Scientist: The target is a GYD domain-containing protein from an unclassified Burkholderia.

Target sequence: MPTFVRLTRLSPDAVKTPEKLAELEHRAVHRLQKTCGQIEWLHNFALMGRYHYLDIFTAPDLDTAFRISAGMRTLGHASVEVFPALEWKAFKALVASID

Starting nanobody: EVQLVESGGGLVQAGDSLRLSCTASGRTSSGFVMAWFRQAPGKEREFVSVINRNNGRTDYADSVRGRFSISADSAKNTVYLQMNSLKPEDTAVYYCAVANIWRRNLIREPDFYLHWGQGTQVTVSS

The two are predicted to dock like this:
């Protein structure tokens, strides 16, 4: 399954209550389970910069990866950036095969 | 609709072993996270073990780590819980559950899971 990197910046309202943040995350993930295919979170990091979270996950396709992020933007709790990613060794193999 | 059927429960003596099975049937597009929970009378359902059927990653509750082993047979669409060195405190109804997302902070929570089996009774006498 393809890998994606997601950077999240929470709105000021969303960062005010840490226990509320955990509750919002739990509800969002549960909602995703009902509508999305297989998702595996490989890493979940909190960041101390302009972004608040870095998530690395696998999903079956781009549609699923987009759906993971669309709910957060629609609810107004966060802005998100999602990047398809290749592991470095896989990328090198791809480049080597072009010839 | 996903259906989960547990089997293999029974009455055993302390120190015995038992193997539970959970077979998934029906239509599912994903269900690669399968877990065992248990519920003793008068208590809340508690996490026992979970397996990622795609890559074999597992997790265990501290109370069963080293005694219980979870495994999967993809050909039979079945997950097993091998329970060794059983204790009276392991007495409970054991439930199988399935989810579509693997996330380490959530896979131990009962309300995370989408579909549940009917449960199988395990009784361990002293």
């Amino acid at each position: 399954m393809p890998t994606f990197v997601r950077l999240t910046r929470l709105s000021p309202d969303a960062v005010k209550t840490p226990e509320k943040l955990a509750e919002l995350e739990h509800r969002a993930v549960h909602r995703l389970q009902k509508t999305c295919g297989q998702i595996e979170w490989l890493h979940n990091f909190a960041l101390m910069g302009r972004y608040h979270y870095l998530d690395i996950f696998t999903a079956p396709d781009l549609d699923t990866a987009f759906r993971i992020s669309a709910g957060m933007r629609t609810l107004g709790h966060a802005s998100v950036e999602v990047f398809p990613a290749l592991e470095w060794k896989a990328f090198k193999a791809l480049v080597a095969s072009i010839d | 609709e996903v259906q989960l059927v547990e089997s293999g429960g029974g009455l055993v003596q302390a120190g015995d072993s038992l193997r539970l099975s959970c077979t998934a049937s029906g239509r599912t597009s994903s269900g690669f996270v399968m877990a065992w929970f248990r519920q003793a009378p008068g208590k809340e359902r508690e996490f026992v073990s979970v397996i990622n059927r795609n890559n074999g990653r597992t997790d265990y509750a501290d109370s069963v780590r080293g005694r219980f082993s979870i495994s999967a047979d993809s050909a039979k669409n079945t997950v097993y819980l091998q329970m060794n060195s059983l204790k009276p405190e392991d007495t409970a109804v054991y439930y199988c559950a399935v989810a579509n997302i693997w996330r380490r902070n959530l896979i131990r929570e009962p309300d995370f899971y989408l579909h549940w089996g009917q449960g199988t009774q395990v009784t361990v006498s002293s």

Colleague: All structures and outcomes here come from comparing computed predictions, not from measurements.

Scientist: What happens with Arg103 to Tyr, in the nanobody's CDR3 loop? The arginine lies against target Glu25 and Trp41, forming a salt bridge with the glutamate, but is also near target Arg6.

Colleague: Predicted affinity holds about steady, so the starting design remains the running best. The tyrosine hydrogen-bonds to target Glu25 and touches Val29, Trp41 and Asn44. Added packing and relief of charge repulsion may offset the lost salt bridge.

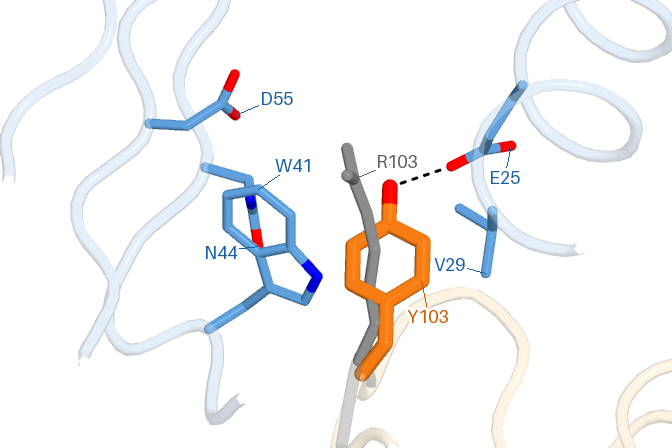
Arg103 to Tyr, with the old side chain gray, the new one orange, and target residues including Glu25, Val29 and Trp41 blue. Each close-up shows one of several predicted models, with close polar atoms joined by dashes; the text counts only contacts that most of the models share.

Scientist: Suppose Arg103 to Tyr comes together with Asn105 to Tyr, at a CDR3 position with no steady target contact.

Colleague: Predicted affinity rises, and this variant becomes the running best. Tyr103 again meets target Glu25, Val29 and Trp41, while Tyr105 rests on target Asn44. Since Tyr103 alone is neutral, the second ring probably supplies the gain, though it may need the first.

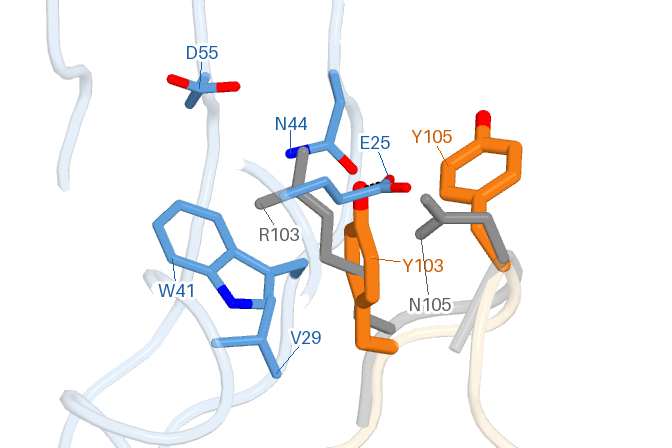
Arg103 to Tyr and Asn105 to Tyr, with target Glu25, Val29, Trp41 and Asn44.

Scientist: What about Phe112 to Gly in CDR3? The ring lies against target Val29 and Gln33, and the backbone hydrogen-bonds to that glutamine.

Colleague: That is predicted to diminish binding, so Phe112 stays. Glycine keeps the backbone bond but loses the packing, and nanobody Asn100, Tyr105 and Leu106 also lose contacts. Its flexibility may loosen the loop.

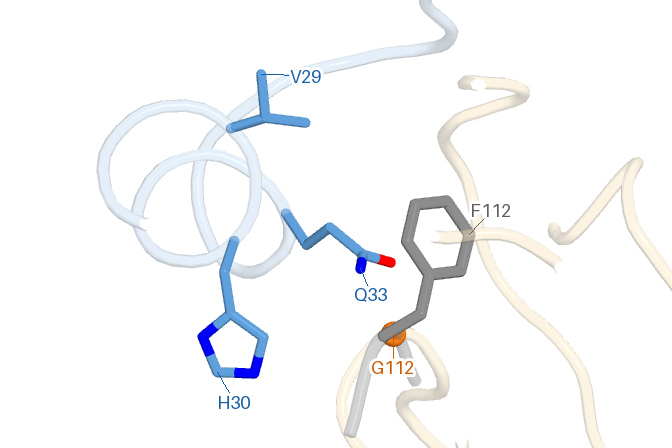
Phe112 to Gly, with target Val29, His30 and Gln33.

Scientist: Ile101 in CDR3 touches target Leu32, Gln33 and Ile39. How does Ile101 to Phe fare?

Colleague: It outperforms the running best in silico and is carried forward. Phenylalanine keeps those contacts, reaches target Cys36 and Trp41, and adds a backbone hydrogen bond to Gln33. The larger ring seems to better fill a mostly hydrophobic space between the target's helix and strand.

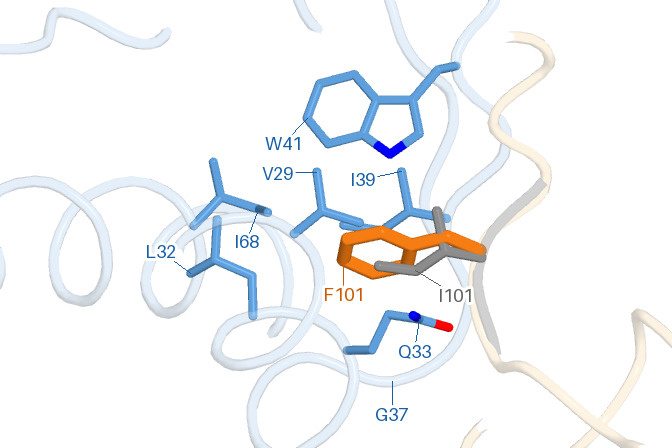
Ile101 to Phe, with target Leu32, Gln33, Ile39 and Trp41.

Scientist: And Leu114 to Ile, where CDR3 leans on target Gln33?

Colleague: Predicted binding is essentially unchanged, and leucine stays. Isoleucine also touches target His30 and Lys34, so a wider set of contacts need not bring an advantage.

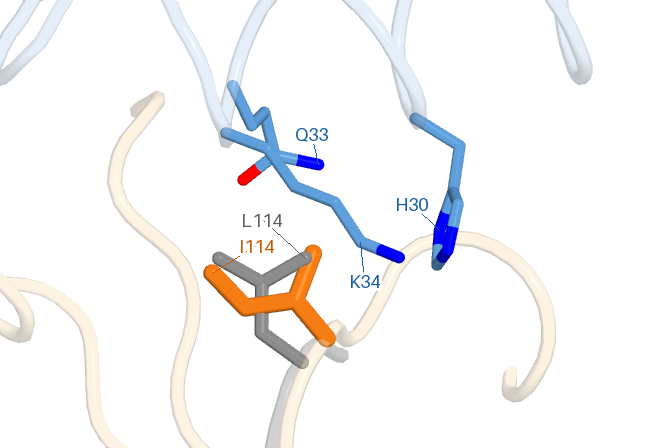
Leu114 to Ile, with target His30, Gln33 and Lys34.

Scientist: In CDR2, Asn55 hydrogen-bonds to target Glu40. What does Asn55 to Lys do?

Colleague: Predicted affinity falls, so Asn55 is retained. Lysine forms a salt bridge with Glu40, but nanobody Asn52 loses its bond to that glutamate, and nanobody Phe32 and Asn100 lose contacts with target Ile39. The longer side chain may unsettle a closely fitted polar network.

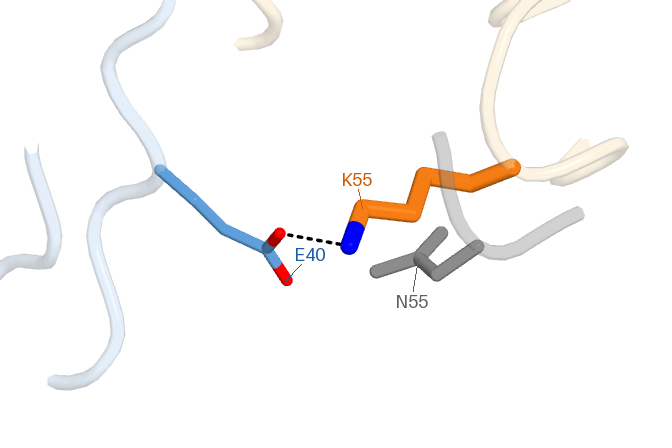
Asn55 to Lys, with target Glu40.

Scientist: How about Phe101 to Tyr with Leu114 to Phe? Phe101 sits among target Leu32, Gln33, Cys36, Ile39 and Trp41, and Leu114 touches target Gln33.

Colleague: Predicted affinity decreases sharply, and neither mutation is kept. No reliable pose emerges to show contacts. Burying a hydroxyl at position 101 could be costly, but so could extra bulk at 114.

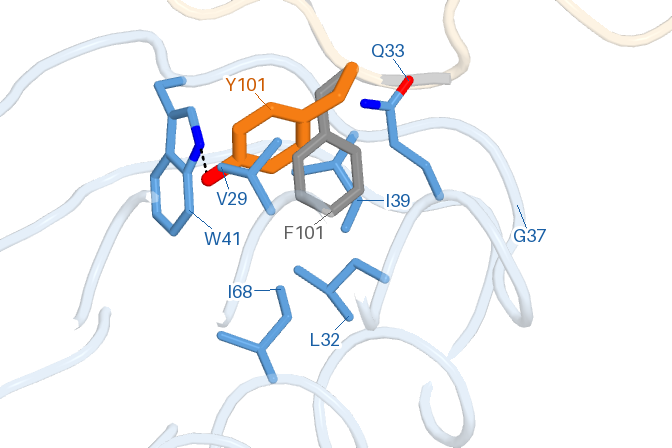
Phe101 to Tyr, with target Leu32, Ile39, Trp41 and Ile68.

Scientist: Nanobody Tyr105 rests on target Asn44. What follows from Tyr105 to Arg?

Colleague: The variant underperforms badly in silico, so Tyr105 remains. The nanobody cannot be placed with confidence. Perhaps a flexible, charged chain cannot supply the flat packing surface of a ring.

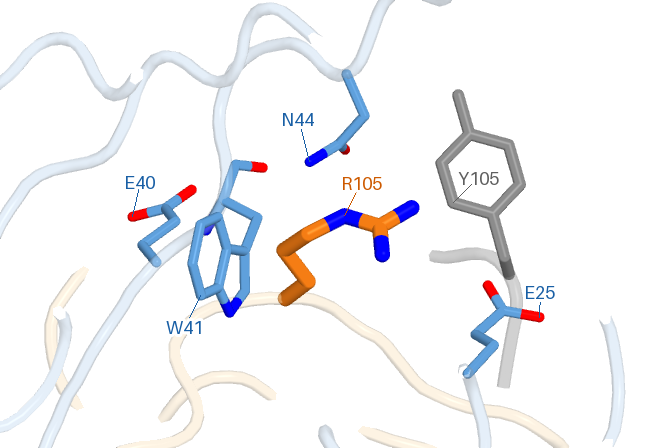
Tyr105 to Arg, laid onto the earlier design's pose, with target Glu25, Glu40, Trp41 and Asn44.

Scientist: Asn100 in CDR3 bonds through its backbone to target Gln33 and Ile39, and through its side chain to the Gln33 backbone. What about Asn100 to Trp?

Colleague: It is predicted to stabilize the complex and joins the running best. The side-chain bond goes, but the backbone bonds persist and the indole covers target Gly37. Nanobody Ser30 gains a backbone bond to target Gln38, and Leu114 reaches target His30 and Lys34. Having no side chain, glycine probably leaves room for a broad ring.

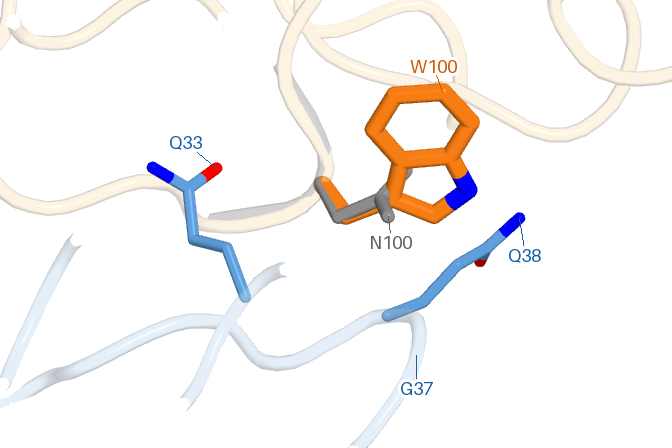
Asn100 to Trp, with target Gln33, Gly37 and Gln38.

Scientist: Given that backbone bond from CDR1 to target Gln38, how does Ser30 to Arg do?

Colleague: Predicted affinity decreases, and serine stays. The backbone bond survives, while nanobody Leu114 loses touch with target Lys34. These contacts do not clearly explain the decline.

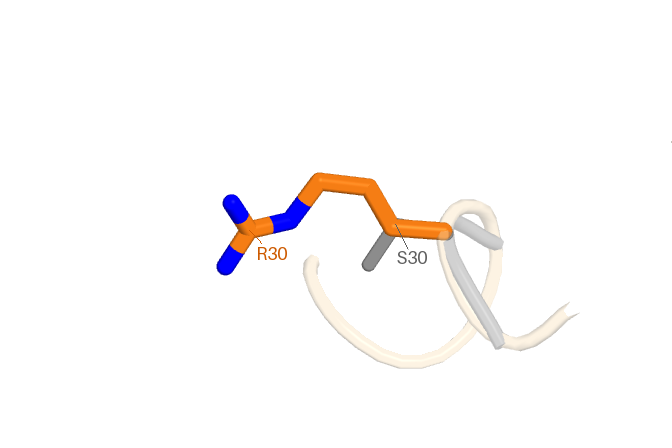
Ser30 to Arg, with no target residue close enough to draw.

Scientist: Take Phe101 to Tyr with Leu106 to Glu, both in CDR3. Phe101 occupies the space by target Leu32 and Ile39, and Leu106 lies along target Glu25, His26 and Val29.

Colleague: The pair is predicted to destabilize the complex severely and is dropped. There is no dependable pose. The new glutamate might repel target Glu25 and sacrifice hydrophobic packing. Tyr101 is also suspect, since both variants containing it fare poorly, but neither isolates it.

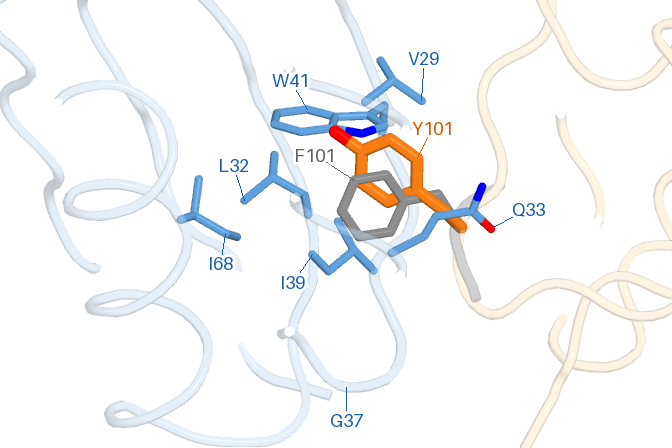
Phe101 to Tyr, with target Val29, Leu32, Ile39 and Trp41.

Scientist: What if the ring against target Asn44 gives way to something small, with Tyr105 to Thr?

Colleague: Predicted affinity falls steeply, so tyrosine is kept. The binding geometry is uncertain, but threonine may be too short to reach. With asparagine and arginine also trailing tyrosine, this position appears to prefer a ring.

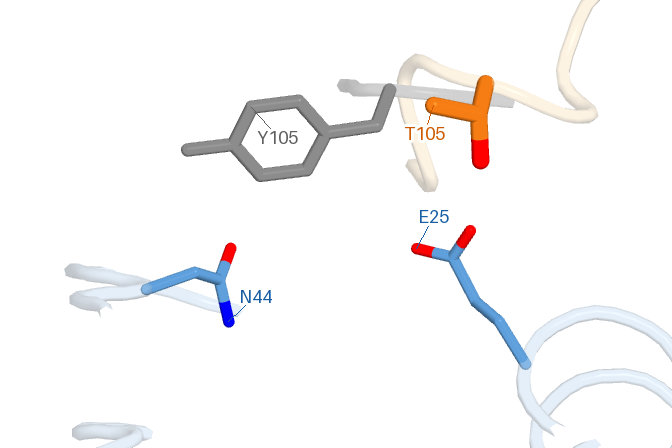
Tyr105 to Thr, with target Glu25 and Asn44.

Scientist: And Ser30 to Asp, where the nanobody backbone bonds to target Gln38?

Colleague: It comes out about level in silico, leaving the running best unchanged. That bond persists, and nanobody Arg104 gains one to the backbone of target Leu42. A backbone contact plausibly allows some side-chain variety, though arginine suggests limits.

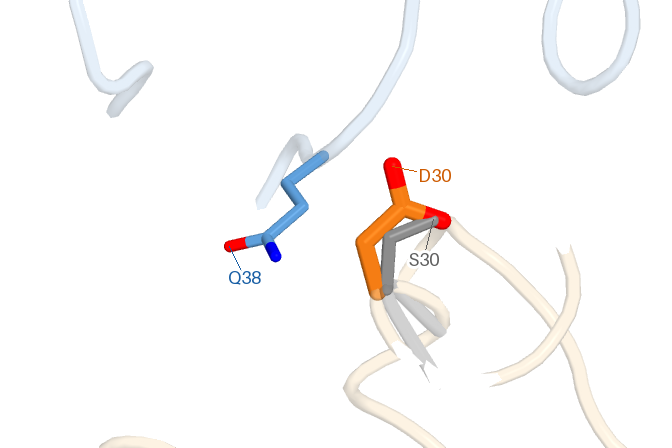
Ser30 to Asp, with target Gln38.

Scientist: Its CDR1 neighbour has no consistent contact with the target. Does Gly31 to Ala matter?

Colleague: Predicted affinity hardly moves, and glycine remains. Alanine makes no steady contact either, so its methyl group apparently neither packs nor obstructs.

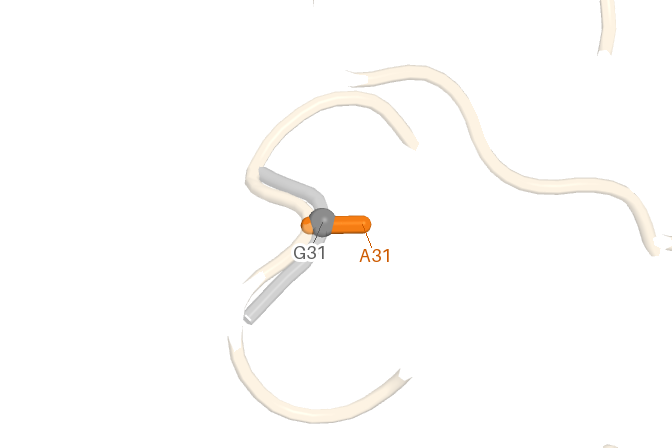
Gly31 to Ala, with no target residue near enough to show.

Scientist: Trp102 in CDR3 pairs its backbone with those of target Ile39 and Trp41, and lies against Glu40. What about Trp102 to Lys?

Colleague: That is predicted to diminish binding greatly, so tryptophan stays. No trustworthy pose results. A charge complementary to target Glu40 seems a poor substitute for the indole, which may support the backbone pairing.

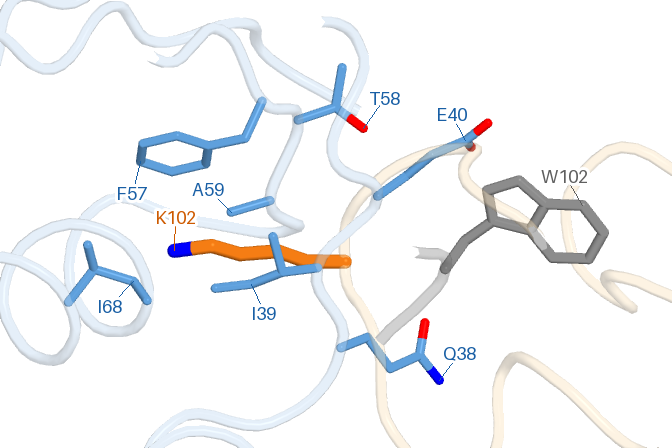
Trp102 to Lys, laid onto the earlier design's pose, with target Gln38, Ile39 and Glu40.

Scientist: How does Arg104 to Lys compare? In the running best, this CDR3 arginine has no lasting target contact.

Colleague: The two are about equal in predicted affinity, and arginine is retained. Lysine finds no steady partner either and preserves the charge, which probably explains the tolerance.

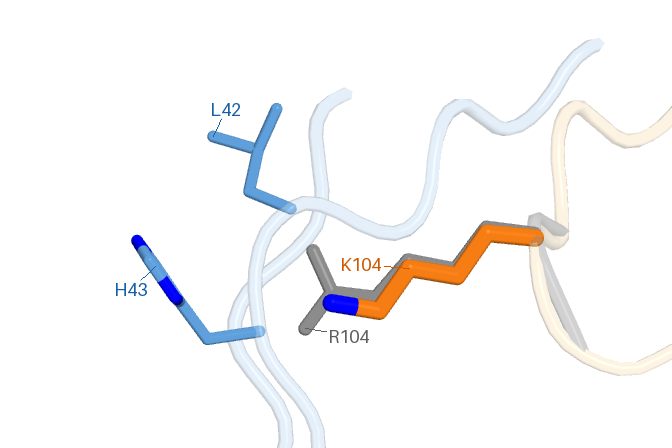
Arg104 to Lys, with target Leu42 and His43.

Scientist: Consider Trp102 to Tyr with Leu114 to Asp. The tryptophan runs along target Ile39, Glu40 and Trp41, and the leucine touches target His30, Gln33 and Lys34.

Colleague: This variant underperforms by a wide margin in silico and is set aside. Its placement is unresolved. The smaller ring, the loss of leucine's packing, or both could be responsible.

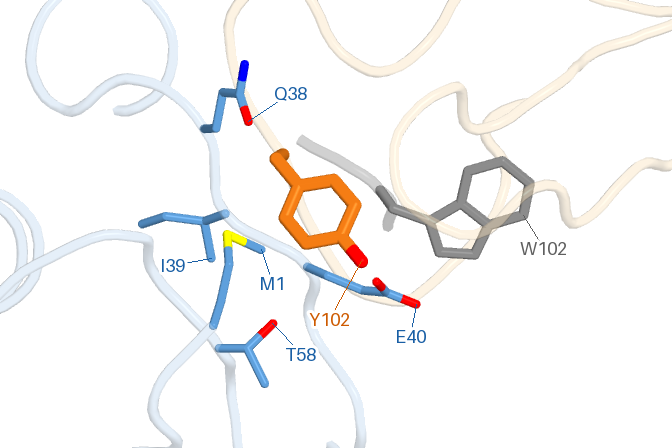
Trp102 to Tyr, laid onto the earlier design's pose, with target Gln38, Ile39 and Glu40.

Scientist: And Trp102 to Asp alone, replacing the ring against target Glu40?

Colleague: Predicted affinity falls far below that of the running best, which stands. Again no pose is reliable. Aspartate could repel Glu40, but because lysine also fares badly, losing the large aromatic surface is the likelier shared cause.

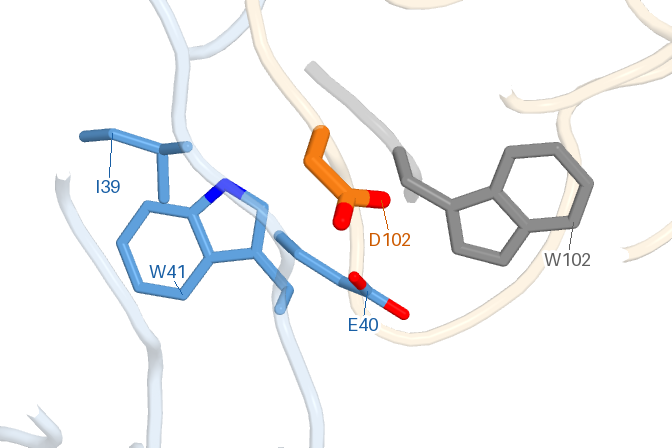
Trp102 to Asp, laid onto the earlier design's pose, with target Ile39, Glu40 and Trp41.

Scientist: Which design is best overall?

Colleague: The one carrying Asn100 to Trp, Ile101 to Phe, Arg103 to Tyr and Asn105 to Tyr. It far outperforms the starting nanobody in silico, with moderate confidence in its predicted interface.

Final sequence: EVQLVESGGGLVQAGDSLRLSCTASGRTSSGFVMAWFRQAPGKEREFVSVINRNNGRTDYADSVRGRFSISADSAKNTVYLQMNSLKPEDTAVYYCAVAWFWYRYLIREPDFYLHWGQGTQVTVSS

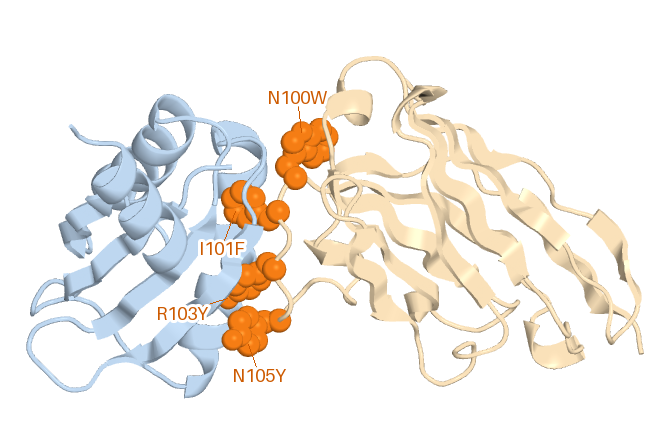
The whole final complex, with the target pale blue, the nanobody pale orange and side chains that differ from the start as orange spheres.

Scientist: So what does this target want from a binder?

Colleague: The predictions favor an aromatic-rich CDR3 whose backbone pairs with target Ile39 and Trp41. Trp100 covers target Gly37, Phe101 fills the hydrophobic space by target Leu32 and Ile39, and Trp102 lies against target Glu40. Tyr105 meets target Asn44, alongside Tyr103, which is neutral alone. Leu106, Phe112 and Leu114 supply nonpolar packing along the target's helix. In CDR2, Asn52, Asn55 and Arg57 give target Glu40 polar partners, with the short amide preferred over lysine at 55.

The predictions argue against removing the nanobody's rings at 102, 105 or 112, or placing arginine at 30. Tyr101, Tyr102, Glu106, Phe114 and Asp114 warrant caution, though each appears only in paired mutations. Modest changes at 30, 31, 104 and 114 are tolerated without predicted benefit.